The target was a prevent-host-death family protein from Actinomycetota. Its binding site spanned strands, helices and loops, combining a largely nonpolar patch with a row of acidic side chains.

Target sequence: MTSLHYDSYTEARAHLKDLLDAAARGQTATLRRDTARAVVIDAERLRDFLTTVTPSRAEVVPEDGGWSVFIPGLPVAADGPTFDAAIDEMVDALRDYAEDWQDRLLDAPNHRENWGLVLLISLSDDDELRRWLTGQAL

Starting minibinder, 71 residues: MTAEELAEELSRELDRLARRVSGLAIKAQLRQTARELAEAPFTRDEIEDALFVSGKAVRRVAEREEERRRQ

In silico complex, binder last:
Amino acid sequence: MTSLHYDSYTEARAHLKDLLDAAARGQTATLRRDTARAVVIDAERLRDFLTTVTPSRAEVVPEDGGWSVFIPGLPVAADGPTFDAAIDEMVDALRDYAEDWQDRLLDAPNHRENWGLVLLISLSDDDELRRWLTGQAL
Amino acid sequence: MTAEELAEELSRELDRLARRVSGLAIKAQLRQTARELAEAPFTRDEIEDALFVSGKAVRRVAEREEERRRQ
Repeated sequence: MTSLHYDSYTEARAHLKDLLDAAARGQTATLRRDTARAVVIDAERLRDFLTTVTPSRAEVVPEDGGWSVFIPGLPVAADGPTFDAAIDEMVDALRDYAEDWQDRLLDAPNHRENWGLVLLISLSDDDELRRWLTGQAL
Repeated sequence: MTAEELAEELSRELDRLARRVSGLAIKAQLRQTARELAEAPFTRDEIEDALFVSGKAVRRVAEREEERRRQ
């Protein structure tokens, strides 16, 4: 199957089903709106790719009868009395960061590079994030 | 005081505080924020953003520890 592309917003809107169907098959599906180009990608395929290129660098360490979790380079931290509790708190911390990122850090130069991570968080449910944090890649 | 001077001073203070803190998660956050402030050109708004997100991370850990002590 070849790639699918529409050169304008109006044309893409008239053929939205074709873009979605092409993306679901794993074909390249693109559109241009003015000077910007966009892609339509199956969410599960994209998440799988993002987990491959954005490995969790979470450090999960025992501390004071419990567990501490942090990710070097990111402003997220958690702890808990058990390993699973600490991981669940980190999932919540990651979602808080992703929300803050989209609300106020999107254009901040020192946070802009985290776009891929924020997208991964947004595309993942809690179980998928737990697996990502503990090294269980898809 | 310029934004750059403020960022450098905050970076030094956060690094000093991190050396005194025993909790690994809080220590890591303080060191991360100190490094961030030391390595990038910053406006005052960017400094505020860094402190805002770091402060939330520290408060989350501190509040959960307090809840556990009360139970």

The binder met this surface mainly with its second and third helices. Both the structures and the changes in binding came from a prediction model, with nothing measured at the bench. Each candidate was made from, and compared with, the best design so far, called the reference.

The first candidate carried Ala57Gln, in helix 3, where alanine only grazed the target's Pro75, Val76 and Ala77. It ranked higher and became the reference. The glutamine packed against Val76 and hydrogen-bonded to the backbone of target Ala93, apparently spanning a gap that alanine was too short to cross.

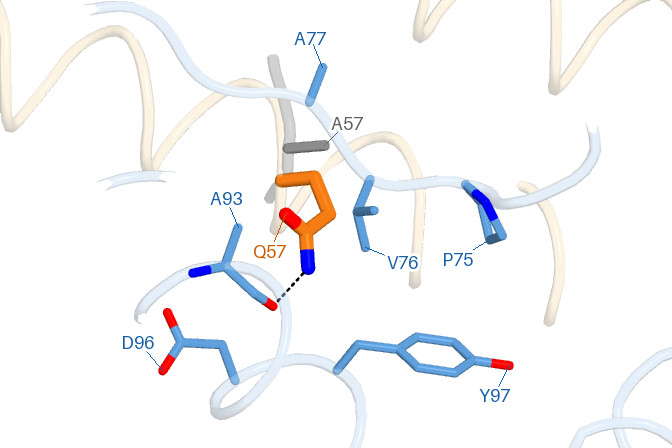
Ala57Gln near target Val76 and Ala93, with the old side chain in gray, the new one in orange and target residues in blue. Here and below, any dashes link polar atoms that lie close in one sampled model; some don't hold up in repeat predictions, and the text doesn't count them.

Gln32Ala shortened a helix 2 residue that lay against target Gly73, Leu74 and Pro75 and hydrogen-bonded to the Gly73 backbone. Predicted affinity was lower, so Gln32 stayed. The model could not place this variant with confidence, but a methyl group would presumably give up both the bond and much of the packing.

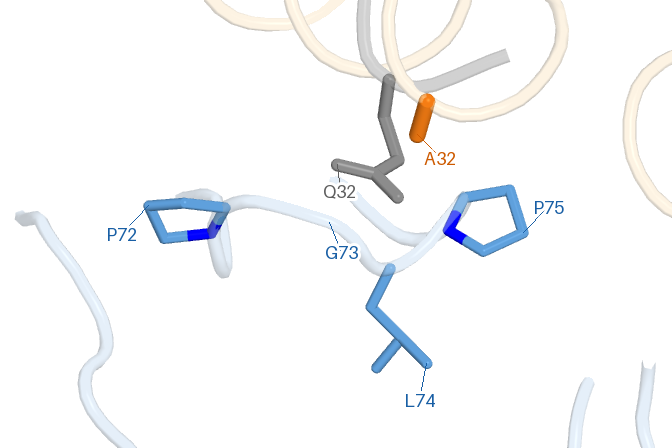
Gln32Ala beside target Gly73, Leu74 and Pro75.

Farther along helix 2, Glu36Lys reversed the charge of a side chain that hydrogen-bonded to target Asn110. The mutation was predicted to weaken binding and was dropped. No reliable arrangement of the complex emerged. One possible reason for the loss is that lysine's side chain cannot accept a hydrogen bond as glutamate's does.

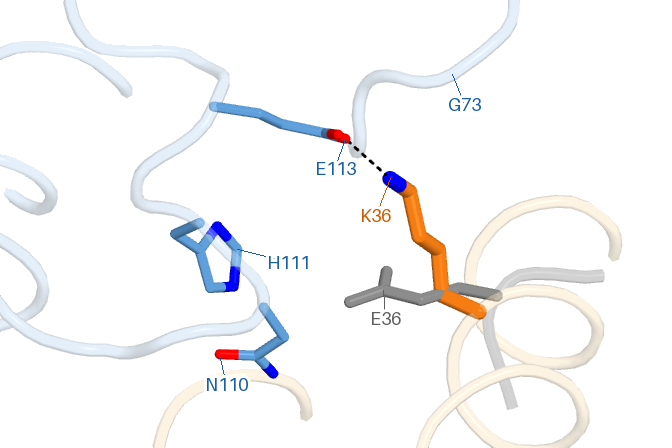
Glu36Lys near target Asn110, His111 and Glu113.

Ala25Gln lengthened a helix 2 residue that rested on target Ala78 and Asp79. This candidate ranked far lower and was set aside. Its binding geometry was uncertain, though alanine's close approach to the target strand suggested there was little room for more.

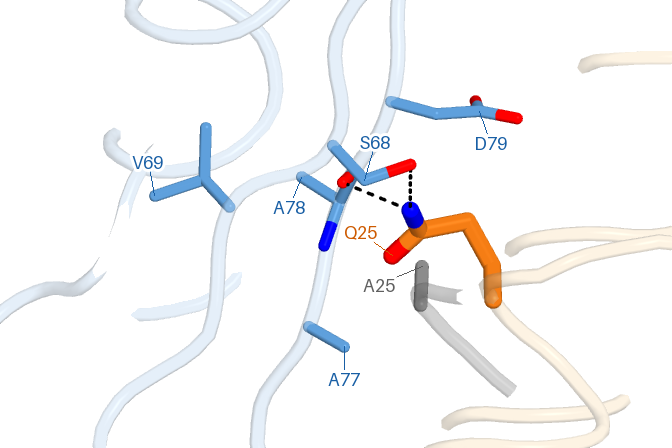
Ala25Gln facing target Ala77, Ala78 and Asp79.

Gln29Ile replaced a helix 2 glutamine that touched target Pro75 and hydrogen-bonded to the backbone of Pro75 and Val76. Predicted affinity was far higher, and this became the reference. Isoleucine packed across target Pro75, Val76 and Ala77, while the binder's Glu65 and Arg68 made new contacts with target Asp79. The nonpolar patch probably gained more from being covered by a branched hydrocarbon than from hydrogen bonds that water could also supply.

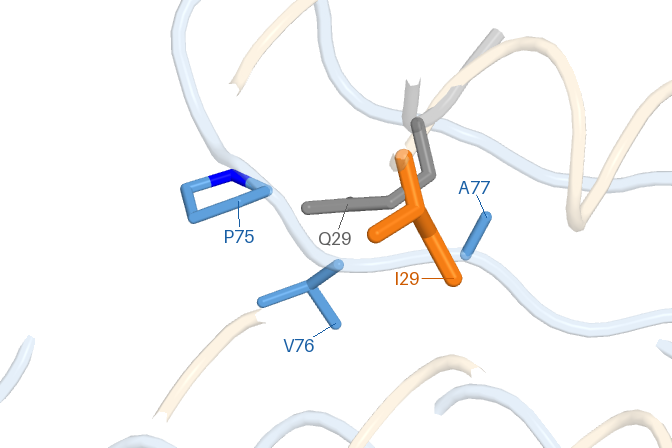
Gln29Ile against target Pro75, Val76 and Ala77.

The next candidate paired Phe52Tyr with Gln57Val in helix 3. Phe52 leaned on target Arg104, and Gln57 reached target Val76 and the Ala93 backbone. Together they were predicted to be very damaging, and neither was kept. Tyrosine retained the Arg104 contact, but valine only brushed target Pro75 and Ala77, and a few contacts elsewhere disappeared. Losing the glutamine's reach and hydrogen bond seemed the likelier cause, consistent with alanine's showing at 57, although the two mutations were not separated.

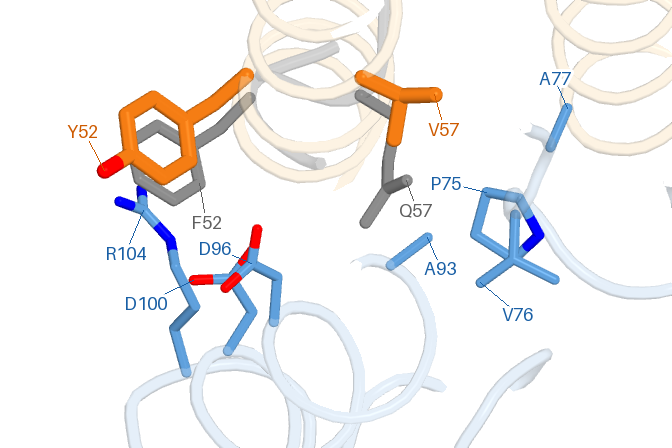
Phe52Tyr and Gln57Val with target Pro75, Val76, Ala93 and Arg104.

Ala25Lys and Val53Met changed both contact helices. Ala25 now sat against target Ala77, Ala78 and Asp79, and Val53 against target Tyr97 and Leu105. Before that pair was assessed, however, came Val61Asn with Arg64Glu, both in helix 3. The binder's Val61 lightly touched target Ala77, Ala78 and Asp79, while Arg64 formed a salt bridge with target Glu89. By the model, the Val61Asn and Arg64Glu candidate was far less likely to bind, and it was discarded without yielding a trustworthy structure. A glutamate facing Glu89 may have been repelled, and asparagine may have suited the alanines poorly, but neither could be singled out.

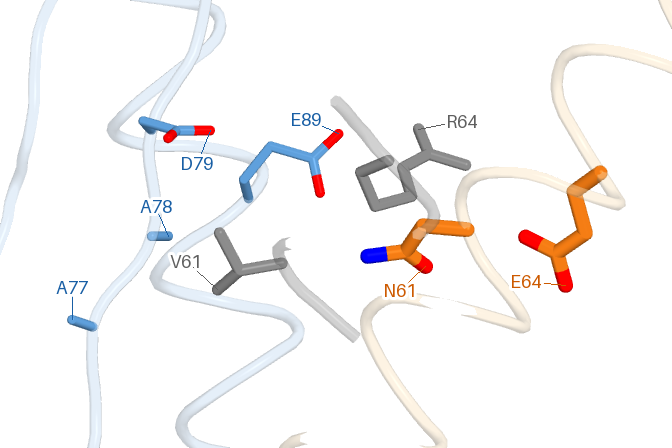
Val61Asn and Arg64Glu, laid onto the earlier design's pose, near target Ala77, Ala78, Asp79 and Glu89.

Ala25Lys with Val53Met, which put longer side chains against the target's strand and helix respectively, also ranked far below the reference and was dropped. Yet lysine formed salt bridges with target Glu63 and Asp79 and a hydrogen bond to Ser68, and methionine lay against target Tyr97, Asp100 and Trp101. Meanwhile, the binder's Gln57 lost its bond to target Ala93, and Arg60 its salt bridge to target Asp92. The extra bulk may have nudged the binder out of place. That would fit the Ala25Gln result, though methionine could share the blame.

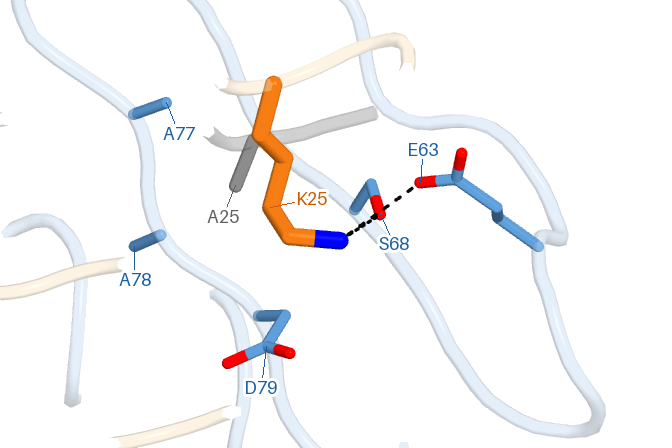
Ala25Lys among target Glu63, Ser68, Ala77 and Asp79.

Arg64Lys kept the positive charge of the binder residue that paired with target Glu89. Predicted affinity was about the same, and the reference stood. Lysine still touched Glu89 but made no salt bridge, suggesting that the bridge contributed little.

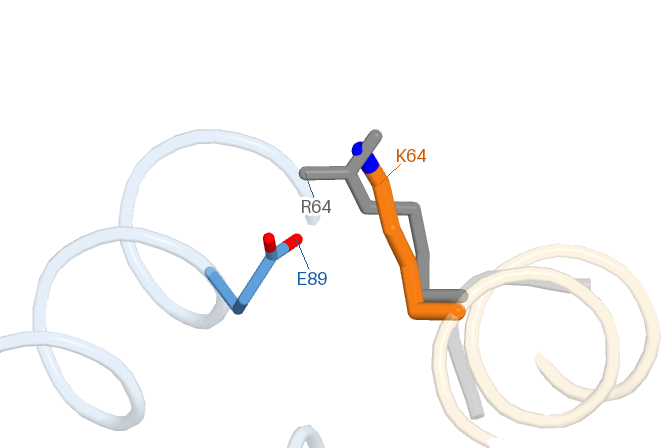
Arg64Lys opposite target Glu89.

Ala50Gln extended a helix 3 residue that had no consistent contact with the target. The ranking hardly moved, so the mutation was not adopted. Glutamine reached target His111 and hydrogen-bonded to it, perhaps gaining no more than it gave up in bonds to water.

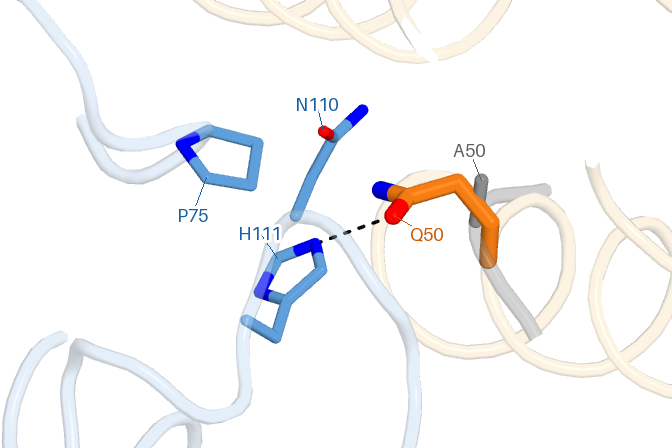
Ala50Gln near target Asn110 and His111.

In the loop between the binder's contact helices, Phe42Leu altered a residue that just skimmed target Asn110. It was predicted to be tolerated, with no gain to carry forward. Leucine made similarly faint contact with target Pro109 and Asn110, and the binder's Glu36 picked up a hydrogen bond to Asn110. The aromatic ring seemed dispensable here.

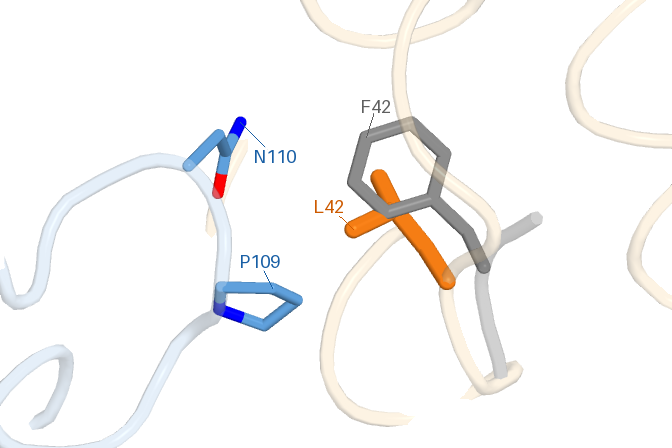
Phe42Leu beside target Pro109 and Asn110.

Lys56Asn removed the charge from a helix 3 residue that made a salt bridge with target Asp100. The candidate ranked level with the reference, which kept its lysine. Asparagine hydrogen-bonded to the same aspartate, so one polar contact plausibly stood in for another.

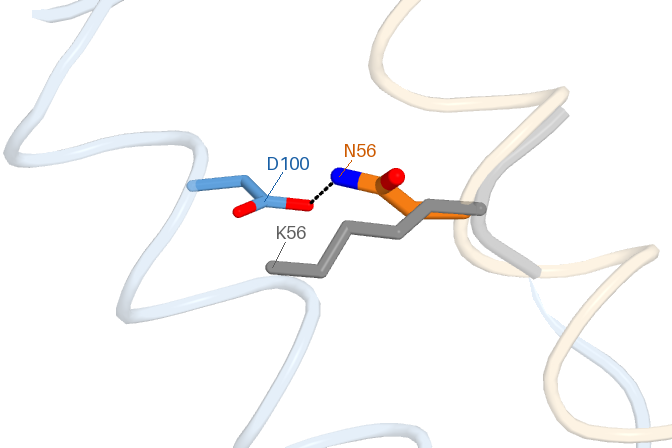
Lys56Asn facing target Asp100.

Ala50Val was then combined with Arg64Lys. Ala50 had no steady partner, and Arg64 was paired with target Glu89. The combination was predicted to strengthen binding, and both mutations entered the reference. Valine lightly touched target Leu105 and His111, lysine stayed against Glu89, and the binder's Glu46 lost contact with target Pro109. Since Arg64Lys alone had made no difference, the gain probably depended on valine, alone or together with lysine. Its faint contacts did not clearly explain why.

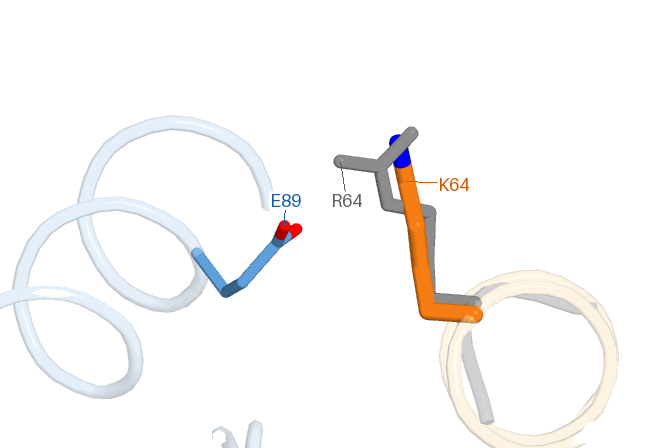
Arg64Lys, one of the paired mutations, beside target Glu89.

Leu24Phe put an aromatic ring in helix 2, where leucine lay against the target's Val61 and Glu63 and bonded to Glu63 through its backbone. Predicted binding was essentially unchanged, and leucine stayed. Phenylalanine touched target Val61, Ser68 and Phe70 but lost Glu63, which looked like an even trade.

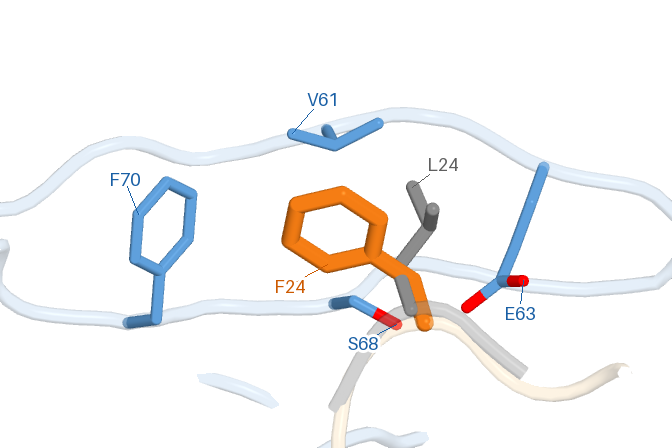
Leu24Phe among target Val61, Glu63, Ser68 and Phe70.

Arg60His replaced a helix 3 arginine that formed salt bridges with target Glu89, Asp92 and Asp96, bonded to the Glu89 backbone and rested on Asp92 and Ala93. The candidate ranked about the same and was not taken forward. Histidine held no consistent contact with the target, so the contacts did not account for this tolerance. Salt bridges exposed to water can be worth less than they appear.

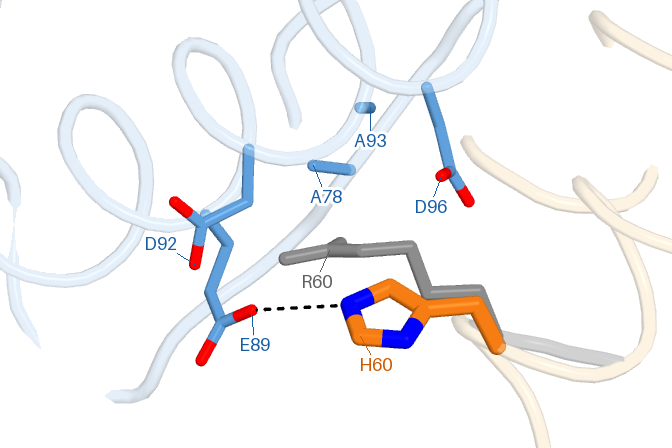
Arg60His near target Glu89, Asp92, Ala93 and Asp96.

Lys64His changed the binder lysine that lay against target Glu89. The model found it about as likely to bind, leaving the reference in place. Histidine added a hydrogen bond to Glu89, while the binder's Arg60 lost its links to the Glu89 backbone and target Asp92. A full positive charge seemed unnecessary at position 64.

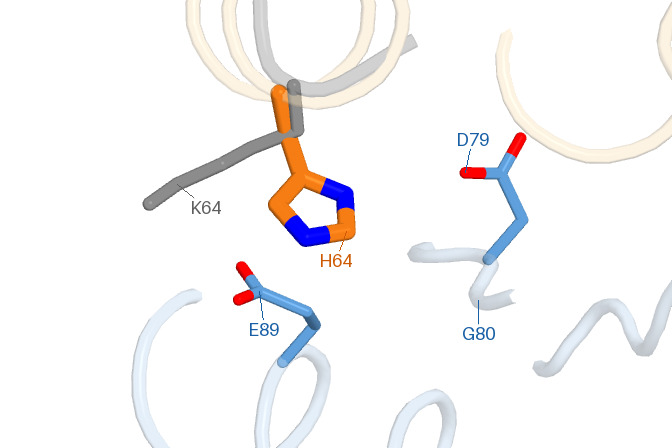
Lys64His with target Asp79, Gly80 and Glu89.

Leu24Phe returned alongside Glu36Asp. Leu24 touched the target's Val61 and Glu63, and Glu36 by now hydrogen-bonded to target His111. The pair was predicted to be neutral, and neither was retained. Phenylalanine met target Val61 and Ser68, while aspartate hydrogen-bonded to target Asn110 and His111. Set beside the lysine result, this suggested that charge or the ability to accept a hydrogen bond mattered more than length at position 36.

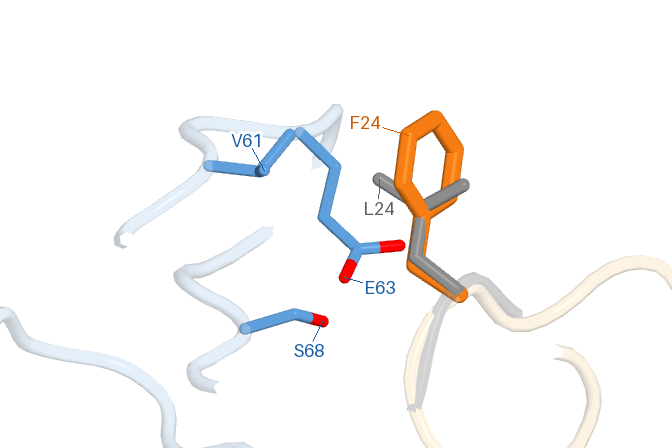
Leu24Phe, one of the paired mutations, near target Val61, Glu63 and Ser68.

Glu65Asn neutralized a helix 3 glutamate that sat against the like-charged target Asp79. Predicted affinity stayed much the same, as did the reference. Asparagine hydrogen-bonded to Asp79, and the binder's Lys64 and Arg68 gained salt bridges with target Glu89. The contacts left it unclear why these changes brought no benefit.

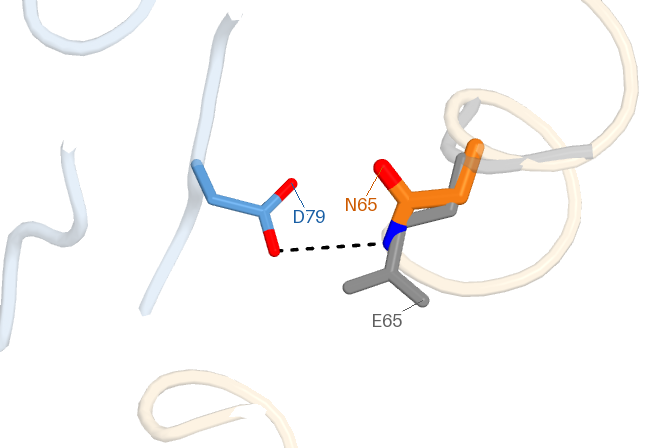
Glu65Asn beside target Asp79.

The best design overall carried Gln29Ile, Ala50Val, Ala57Gln and Arg64Lys. It ranked far higher than the start, and its interface was predicted with confidence.

Final sequence: MTAEELAEELSRELDRLARRVSGLAIKAILRQTARELAEAPFTRDEIEDVLFVSGKQVRRVAEKEEERRRQ

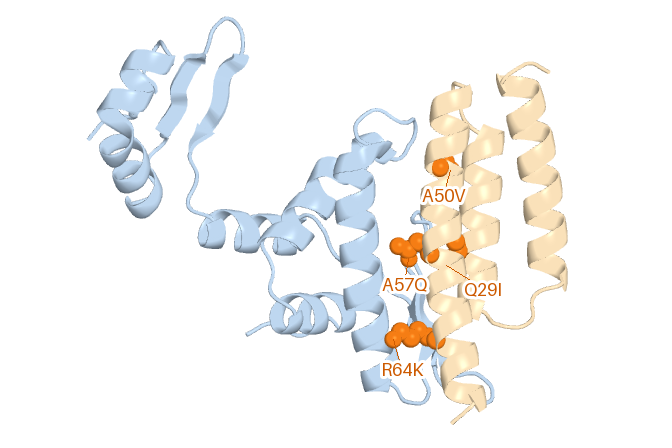
The final complex, with the target in pale blue, the binder in pale orange and side chains that differ from the start as orange spheres.

Taken together, the predictions favored a close fit to the target's stretch from Gly73 to Asp79. On the binder, that meant a branched nonpolar isoleucine at 29, a small alanine at 25, and glutamines at 32 and 57 long enough to hydrogen-bond to the target's backbone. They also favored an acidic residue at 36, facing target Asn110 and His111, and valine at 50, at least with lysine at 64.

Binder positions 24, 42, 56, 60, 64 and 65 were more forgiving, and extra salt bridges were a poor guide to predicted affinity. The changes to avoid were long side chains at 25, short ones at 32 or 57, lysine at 36, and asparagine at 61 combined with glutamate at 64.